Designing a minibinder against a Flavobacterium DUF6265 protein

The target is a DUF6265 domain-containing protein from Flavobacterium: MKKITLFFVLTILASCSDKANLTDANWLVGNWKQKLKGAEMTETWSVESDSALIAKSFVITTENDTVFAEHVRLVQRHGNLIYIVTAIGQNDDKPVEFALTSKSDKRFVFENPEHDYPSKIVYENYGDSLKATISGLKDGAEMSEDFPMKKVK

The starting binder is: SFLEKMKNKLKELKESEFDMSEQIKELEEIIKDYENADKDSYELPIIYPFFKLLEKIEDYEEEERKKQ

Predicted structure:
Amino acid sequence: MKKITLFFVLTILASCSDKANLTDANWLVGNWKQKLKGAEMTETWSVESDSALIAKSFVITTENDTVFAEHVRLVQRHGNLIYIVTAIGQNDDKPVEFALTSKSDKRFVFENPEHDYPSKIVYENYGDSLKATISGLKDGAEMSEDFPMKKVK
Amino acid sequence: SFLEKMKNKLKELKESEFDMSEQIKELEEIIKDYENADKDSYELPIIYPFFKLLEKIEDYEEEERKKQ
Repeated sequence: MKKITLFFVLTILASCSDKANLTDANWLVGNWKQKLKGAEMTETWSVESDSALIAKSFVITTENDTVFAEHVRLVQRHGNLIYIVTAIGQNDDKPVEFALTSKSDKRFVFENPEHDYPSKIVYENYGDSLKATISGLKDGAEMSEDFPMKKVK
Repeated sequence: SFLEKMKNKLKELKESEFDMSEQIKELEEIIKDYENADKDSYELPIIYPFFKLLEKIEDYEEEERKKQ
């Protein structure tokens, strides 16, 4: 009687990261705005180079006080996109990097699991608008915040 | 400062003709989170809830005025 040895086929799912191209993010280029009560949030994306987009984001009150400012670089590195955020006007100059983990025609997901909050940033393209979402664990609880913005000329 | 702006709003809510108890509690939590934030904390989720609360306050006040 011959023994039948069942070999399971080892799953070959190596992490197949498709090469992410910065041109897939060109729809970000432009001026985006959300009207808030007593303030305005703006985010302006522009081309820095063949391998980088930059954005500047602000929340400015109707009294003309800037209460939030940040600087973003979206850079192409080794076949992927890295979302690099630096707060403006703080004592902390350390950028925080979020790597692209998922993309579609209309959606980018950037993650940094070593960052406390947020650990995840999502951009969704709705044509005349976008929605940025931050999420992650804050004090042991899952939290999420949406930042819808409309494209302005 | 932004902290003073939030504290001034809190004072306004306490002096409101309407019952603002829920809004006062929410703003007190926002101010507490702002005061306790680490220097290295990402600022947007700390300041943004205040402006969302201002929208809620306006909506609530409009509804209360309809009852007058």

All structures and outcomes here are computed, not measured, so real binding may differ.

The first candidate is L44I+I47A+E55L, all in the binder's third helix. L44 rests against the target's F68 and F147, I47 against its V59 and F68, and E55 grazes its K35–K37 stretch. With these changes, predicted binding gets much worse. The model cannot place the binder reliably, perhaps because both hydrophobic side chains meeting target F68 are reshaped at once.

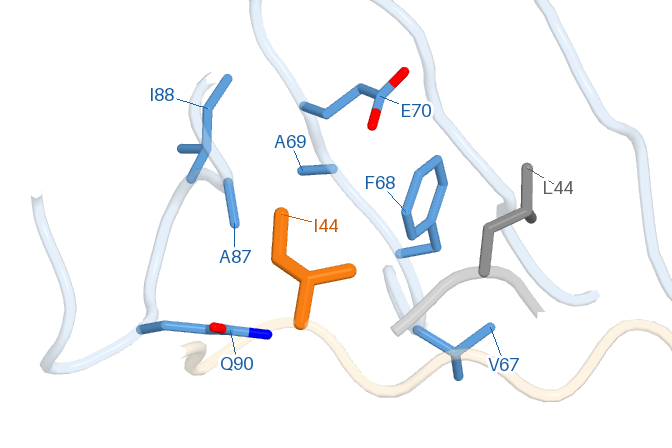
L44I, overlaid on the parent's pose near target F68, E70 and Q90, with the old side chain gray, the new one orange and the target blue. Here and below, any dashes link polar atoms that lie close in one sampled model; some don't hold up in repeat predictions, and the text doesn't count them.

Next is F2L+E43Y+L44V. F2, in the first helix, touches target V67, while E43, beside L44, touches target F68 and hydrogen-bonds to Q90. The model reports strongly impaired binding. L2 and V44 keep their partners, but Y43 only leans on Q90, and binder F51 loses target T61. The missing hydrogen bond and shorter valine may both loosen the fit.

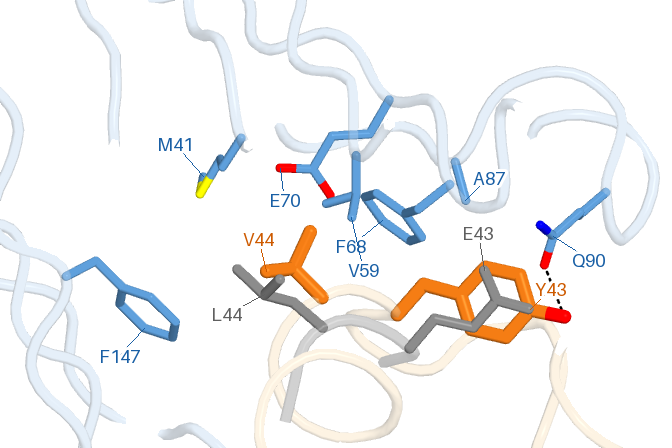
L44V and E43Y with target F68, Q90 and F147.

D38G+D40N+E43K changes E43 along with two aspartates in the preceding loop, neither in steady contact with the target. Following these changes, the binder is predicted to bind more tightly. N40 hydrogen-bonds to the backbone of target N91, and K43 uses its own backbone to bond to target Q90. Removing negative charge near the target's E70 and D92 plausibly helps, though no single change can take the credit. This becomes the parent sequence.

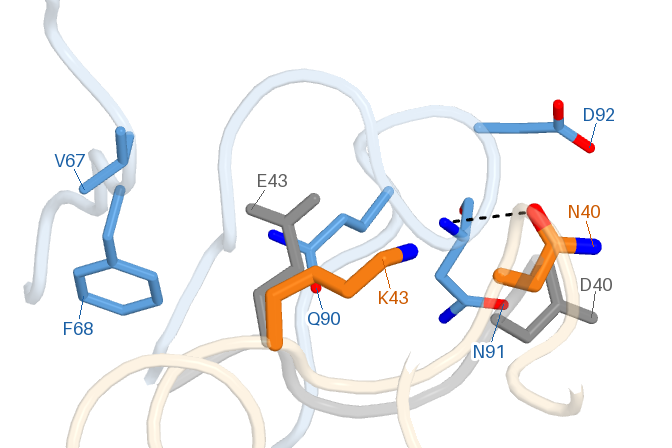
E43K and D40N with target Q90, N91 and D92.

K43R+Y48L+E55Q alters K43 at target Q90, E55 against target K37, and Y48, which hydrogen-bonds to the target's Q34 and lies among its L36, M41, E145 and F147. Here, modelled binding gets far worse. L48 reaches only L36 and F147, and R43 trades Q90 for F68. Leucine probably fills too little of the space the ring occupied.

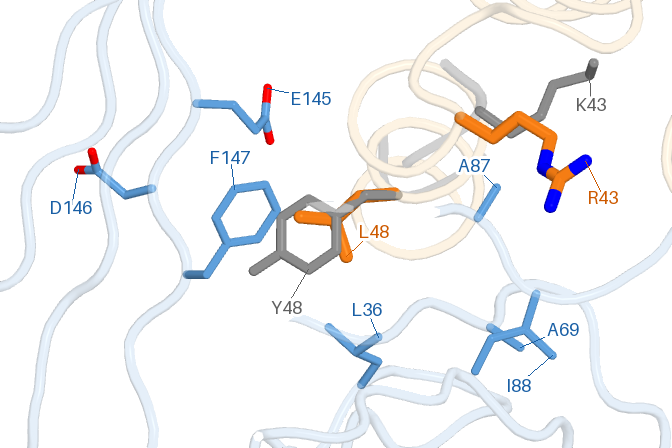
Y48L and K43R with target L36, A87, E145 and F147.

In Y42I+I47V+K52Y, the loop residue Y42 starts against the target's F68, A87 and P118, hydrogen-bonded to E70. I47 touches target V59, and K52 skims target Q34 and L36. The prediction is severely impaired binding. I42 shifts toward target F98 and H115, V47 meets F68, and Y52 bonds to the D146 backbone. Isoleucine has no hydroxyl to offer E70, a loss the new contacts may not repay.

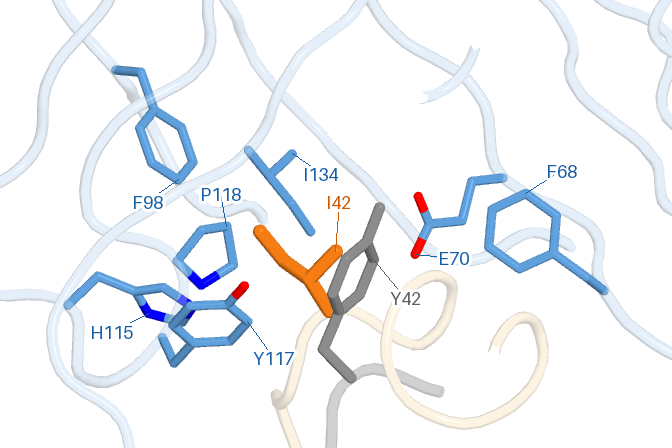
Y42I with target E70, F98, H115 and P118.

F2Y+P45F+F51L involves F2 at target V67, P45 against target Y117 and I134, and F51, nestled among the target's L36, G38, A39, V59, T61 and V67. This binder is expected to bind far less tightly. No dependable complex emerges, but leucine may underfill F51's broad site, and phenylalanine may crowd the proline's.

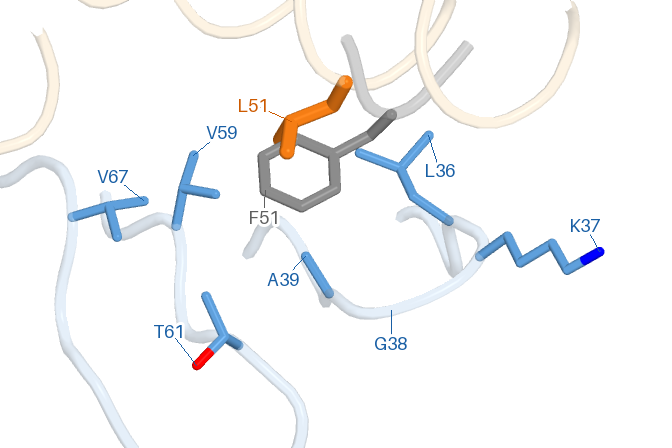
F51L with target L36, A39, V59, T61 and V67.

K5T+L44N+K52Y changes K5, which forms a salt bridge with target E63, plus L44 between the target's phenylalanines and K52 near its Q34. Predicted binding gets much worse. The binder shifts, the salt bridge goes, N44 loses target F147, and Y42 leaves target E70 for Y83. A polar amide is probably a poor match for leucine's aromatic surroundings.

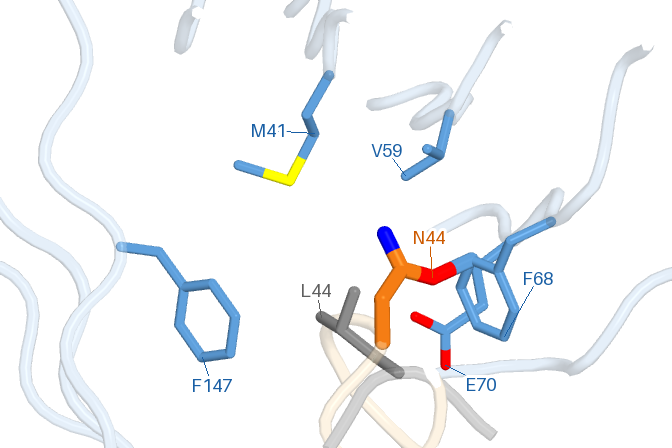
L44N with target M41, F68 and F147.

S41G+L44N+E58Q pairs the same change at L44 with ones at S41, a loop residue brushing target Q90, and E58, salt-bridged to target K37. The model gives greatly impaired binding. Its placement of the binder is too uncertain to read contacts from. The shared L44N is a suspect, although glutamine also cannot supply E58's charge.

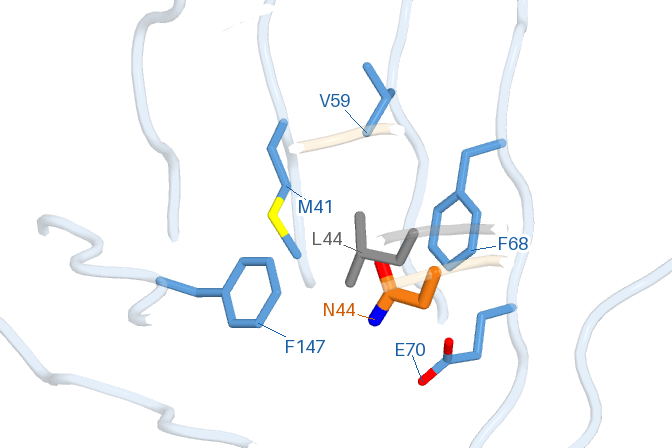
L44N with target V59, F68 and F147.

In E29K+P49S+E55R, the second helix's E29 has no lasting target contact, P49 grazes target E145, and E55 lies against target K37. After these changes, the binder should bind more tightly, by the model's estimate. The new side chains hardly touch the target, so their contacts don't explain the gain. Elsewhere, binder K39 makes a backbone hydrogen bond with target N91, and Y42 regains target I134. Added positive charge or a helix relieved of a proline might contribute. This is the new parent sequence.

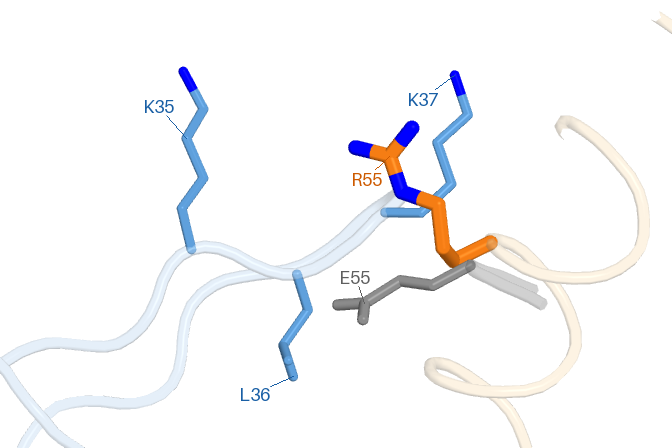
E55R with target K35, L36 and K37.

Y48F+L54E+E58D changes Y48, with its hydrogen bond to target Q34, and L54 and E58, which both meet target K37. Modelled binding gets worse. F48 keeps most of its neighbors but loses that bond and target E145. D58 preserves the salt bridge, while E54 hardly reaches K37. Both the tyrosine hydroxyl and leucine's contact may matter.

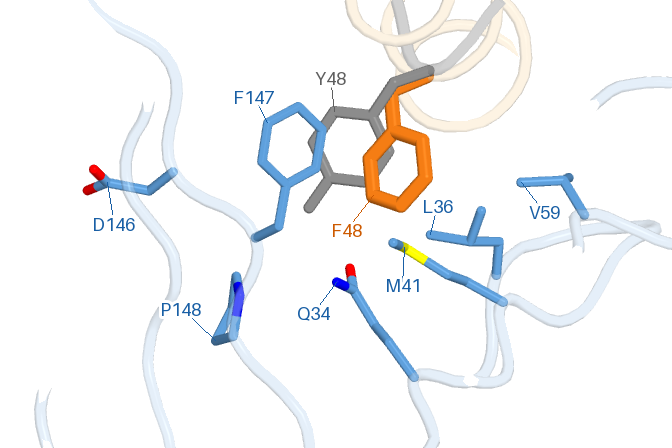
Y48F with target Q34, L36, M41 and F147.

F2M+L44V+Y48N replaces F2 at target V67 and the pair flanking target F147, L44 and Y48. The computed result is heavily impaired binding. The model finds no trustworthy arrangement, plausibly because shrinking both residues strips away much of the hydrophobic contact.

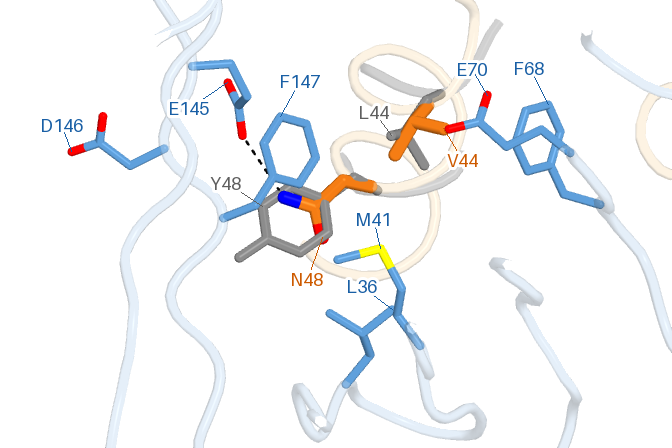
Y48N and L44V with target L36, F68 and F147.

K52S+L54A+R55L changes K52, now salt-bridged to target E145, along with L54 against target K37 and R55 just brushing it. This binder is predicted to bind much less tightly. A54 and L55 both touch K37, but S52 makes no steady contact, and binder Y48 also loses E145. Giving up the salt bridge is one likely cost.

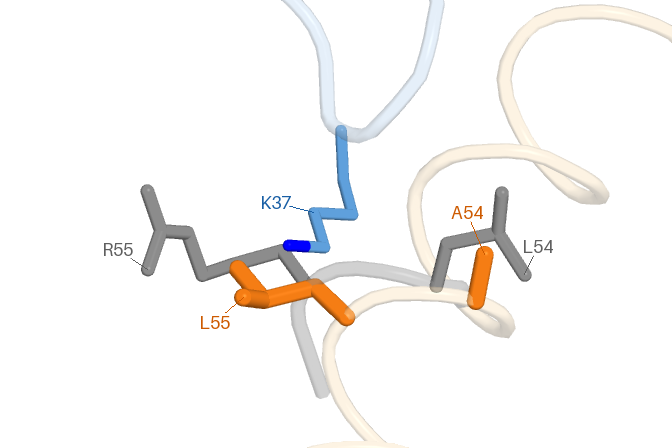
L54A and R55L with target K37.

K43Q+I47M+L54D involves K43 at target Q90, I47 now against target V67 and F68, and L54 at target K37. Expected binding gets far worse. Q43 and M47 keep the same partners. D54 forms a salt bridge with K37, but binder E58 loses its own, and F51 slips off target G38 and T61. The aspartate may simply compete with E58, at the price of leucine's hydrophobic surface.

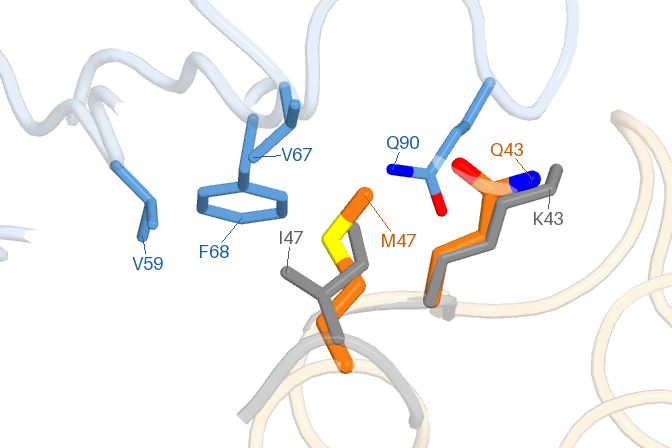
I47M and K43Q with target V67, F68 and Q90.

N40Q+K43R+L44V makes conservative swaps at N40, now only skimming target N91, K43 at target Q90, and L44 between target F68 and F147. The model predicts strongly impaired binding. R43 holds Q90, but Q40 has no steady partner and V44 loses F147. Valine kept that contact earlier, so its shorter reach may be marginal, while its branching also suits a helix less well.

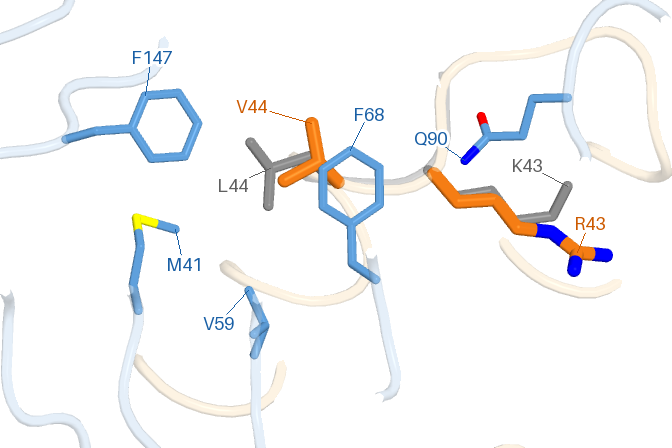
L44V and K43R with target F68, Q90 and F147.

F2M+L44Y+P45L changes F2 at target V67, L44 at the phenylalanine pair, and P45 at target I134. Following these changes, the binder is expected to bind less tightly. The binder moves, M2 loses V67, and Y44 leaves F147 for the target's V67 and Q90. L45 keeps I134, but binder Y42 loses its bond to target E70. Tyrosine may be too bulky for leucine's place.

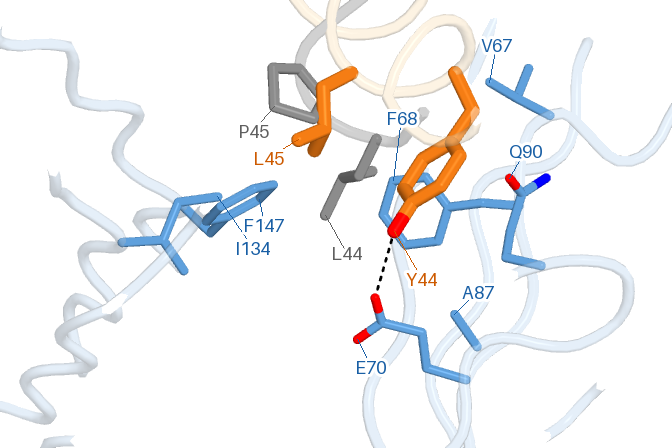
L44Y and P45L with target V67, F68, Q90 and I134.

K43Y+L44S+K52L replaces K43 at target Q90, L44 at target F68 and F147, and K52 at target E145. Predicted binding gets much worse. Y43 keeps the backbone bond, but L52 cannot form the salt bridge. S44 loses F147 and hydrogen-bonds to target E70, which binder Y42 gives up. Serine seems too small and polar here.

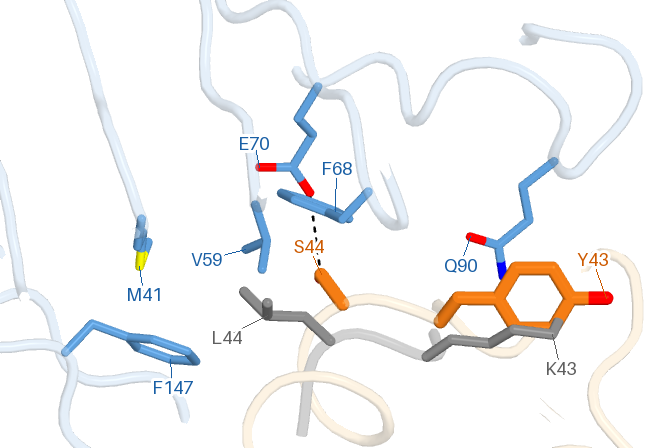
L44S and K43Y with target F68, E70, Q90 and F147.

The best design carries D38G+D40N+E43K and E29K+P49S+E55R, and is predicted to bind far better than the start, with a confidently modelled interface: SFLEKMKNKLKELKESEFDMSEQIKELEKIIKDYENAGKNSYKLPIIYSFFKLLRKIEDYEEEERKKQ

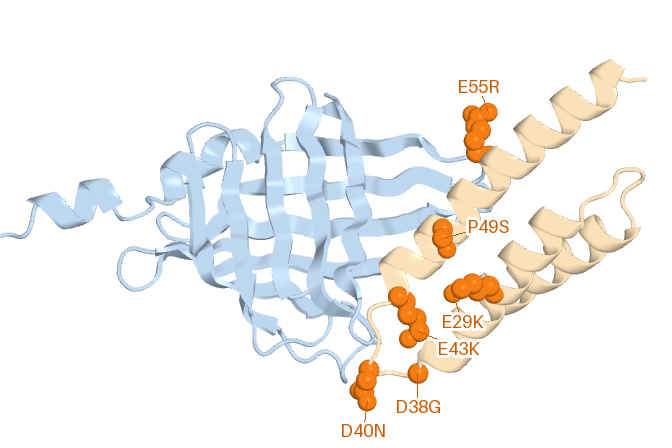
The final complex, with the target pale blue, the binder pale orange and side chains that differ from the start as orange spheres.

The predictions favor a hydrophobic face on the binder's third helix: leucine at 44 for the target's F68 and F147, isoleucine at 47 for its V67 and F68, and phenylalanine at 51 for the patch around its L36 and V59. Tyrosines at 42 and 48 add both ring contact and hydrogen bonds, to target E70 and Q34. Binder F2, P45 and L54 cover target V67, I134 and K37.

Around that core, they favor salt bridges from binder K5, K52 and E58 to target E63, E145 and K37, and fewer acidic residues at binder positions 38–43, whose backbone bonds to target Q90 and N91. Changes always came in groups, so individual preferences are inferences. Still, the predictions argue against shrinking the aromatic residues, adding an acid at 54 or replacing L44, since every candidate that did so fared worse.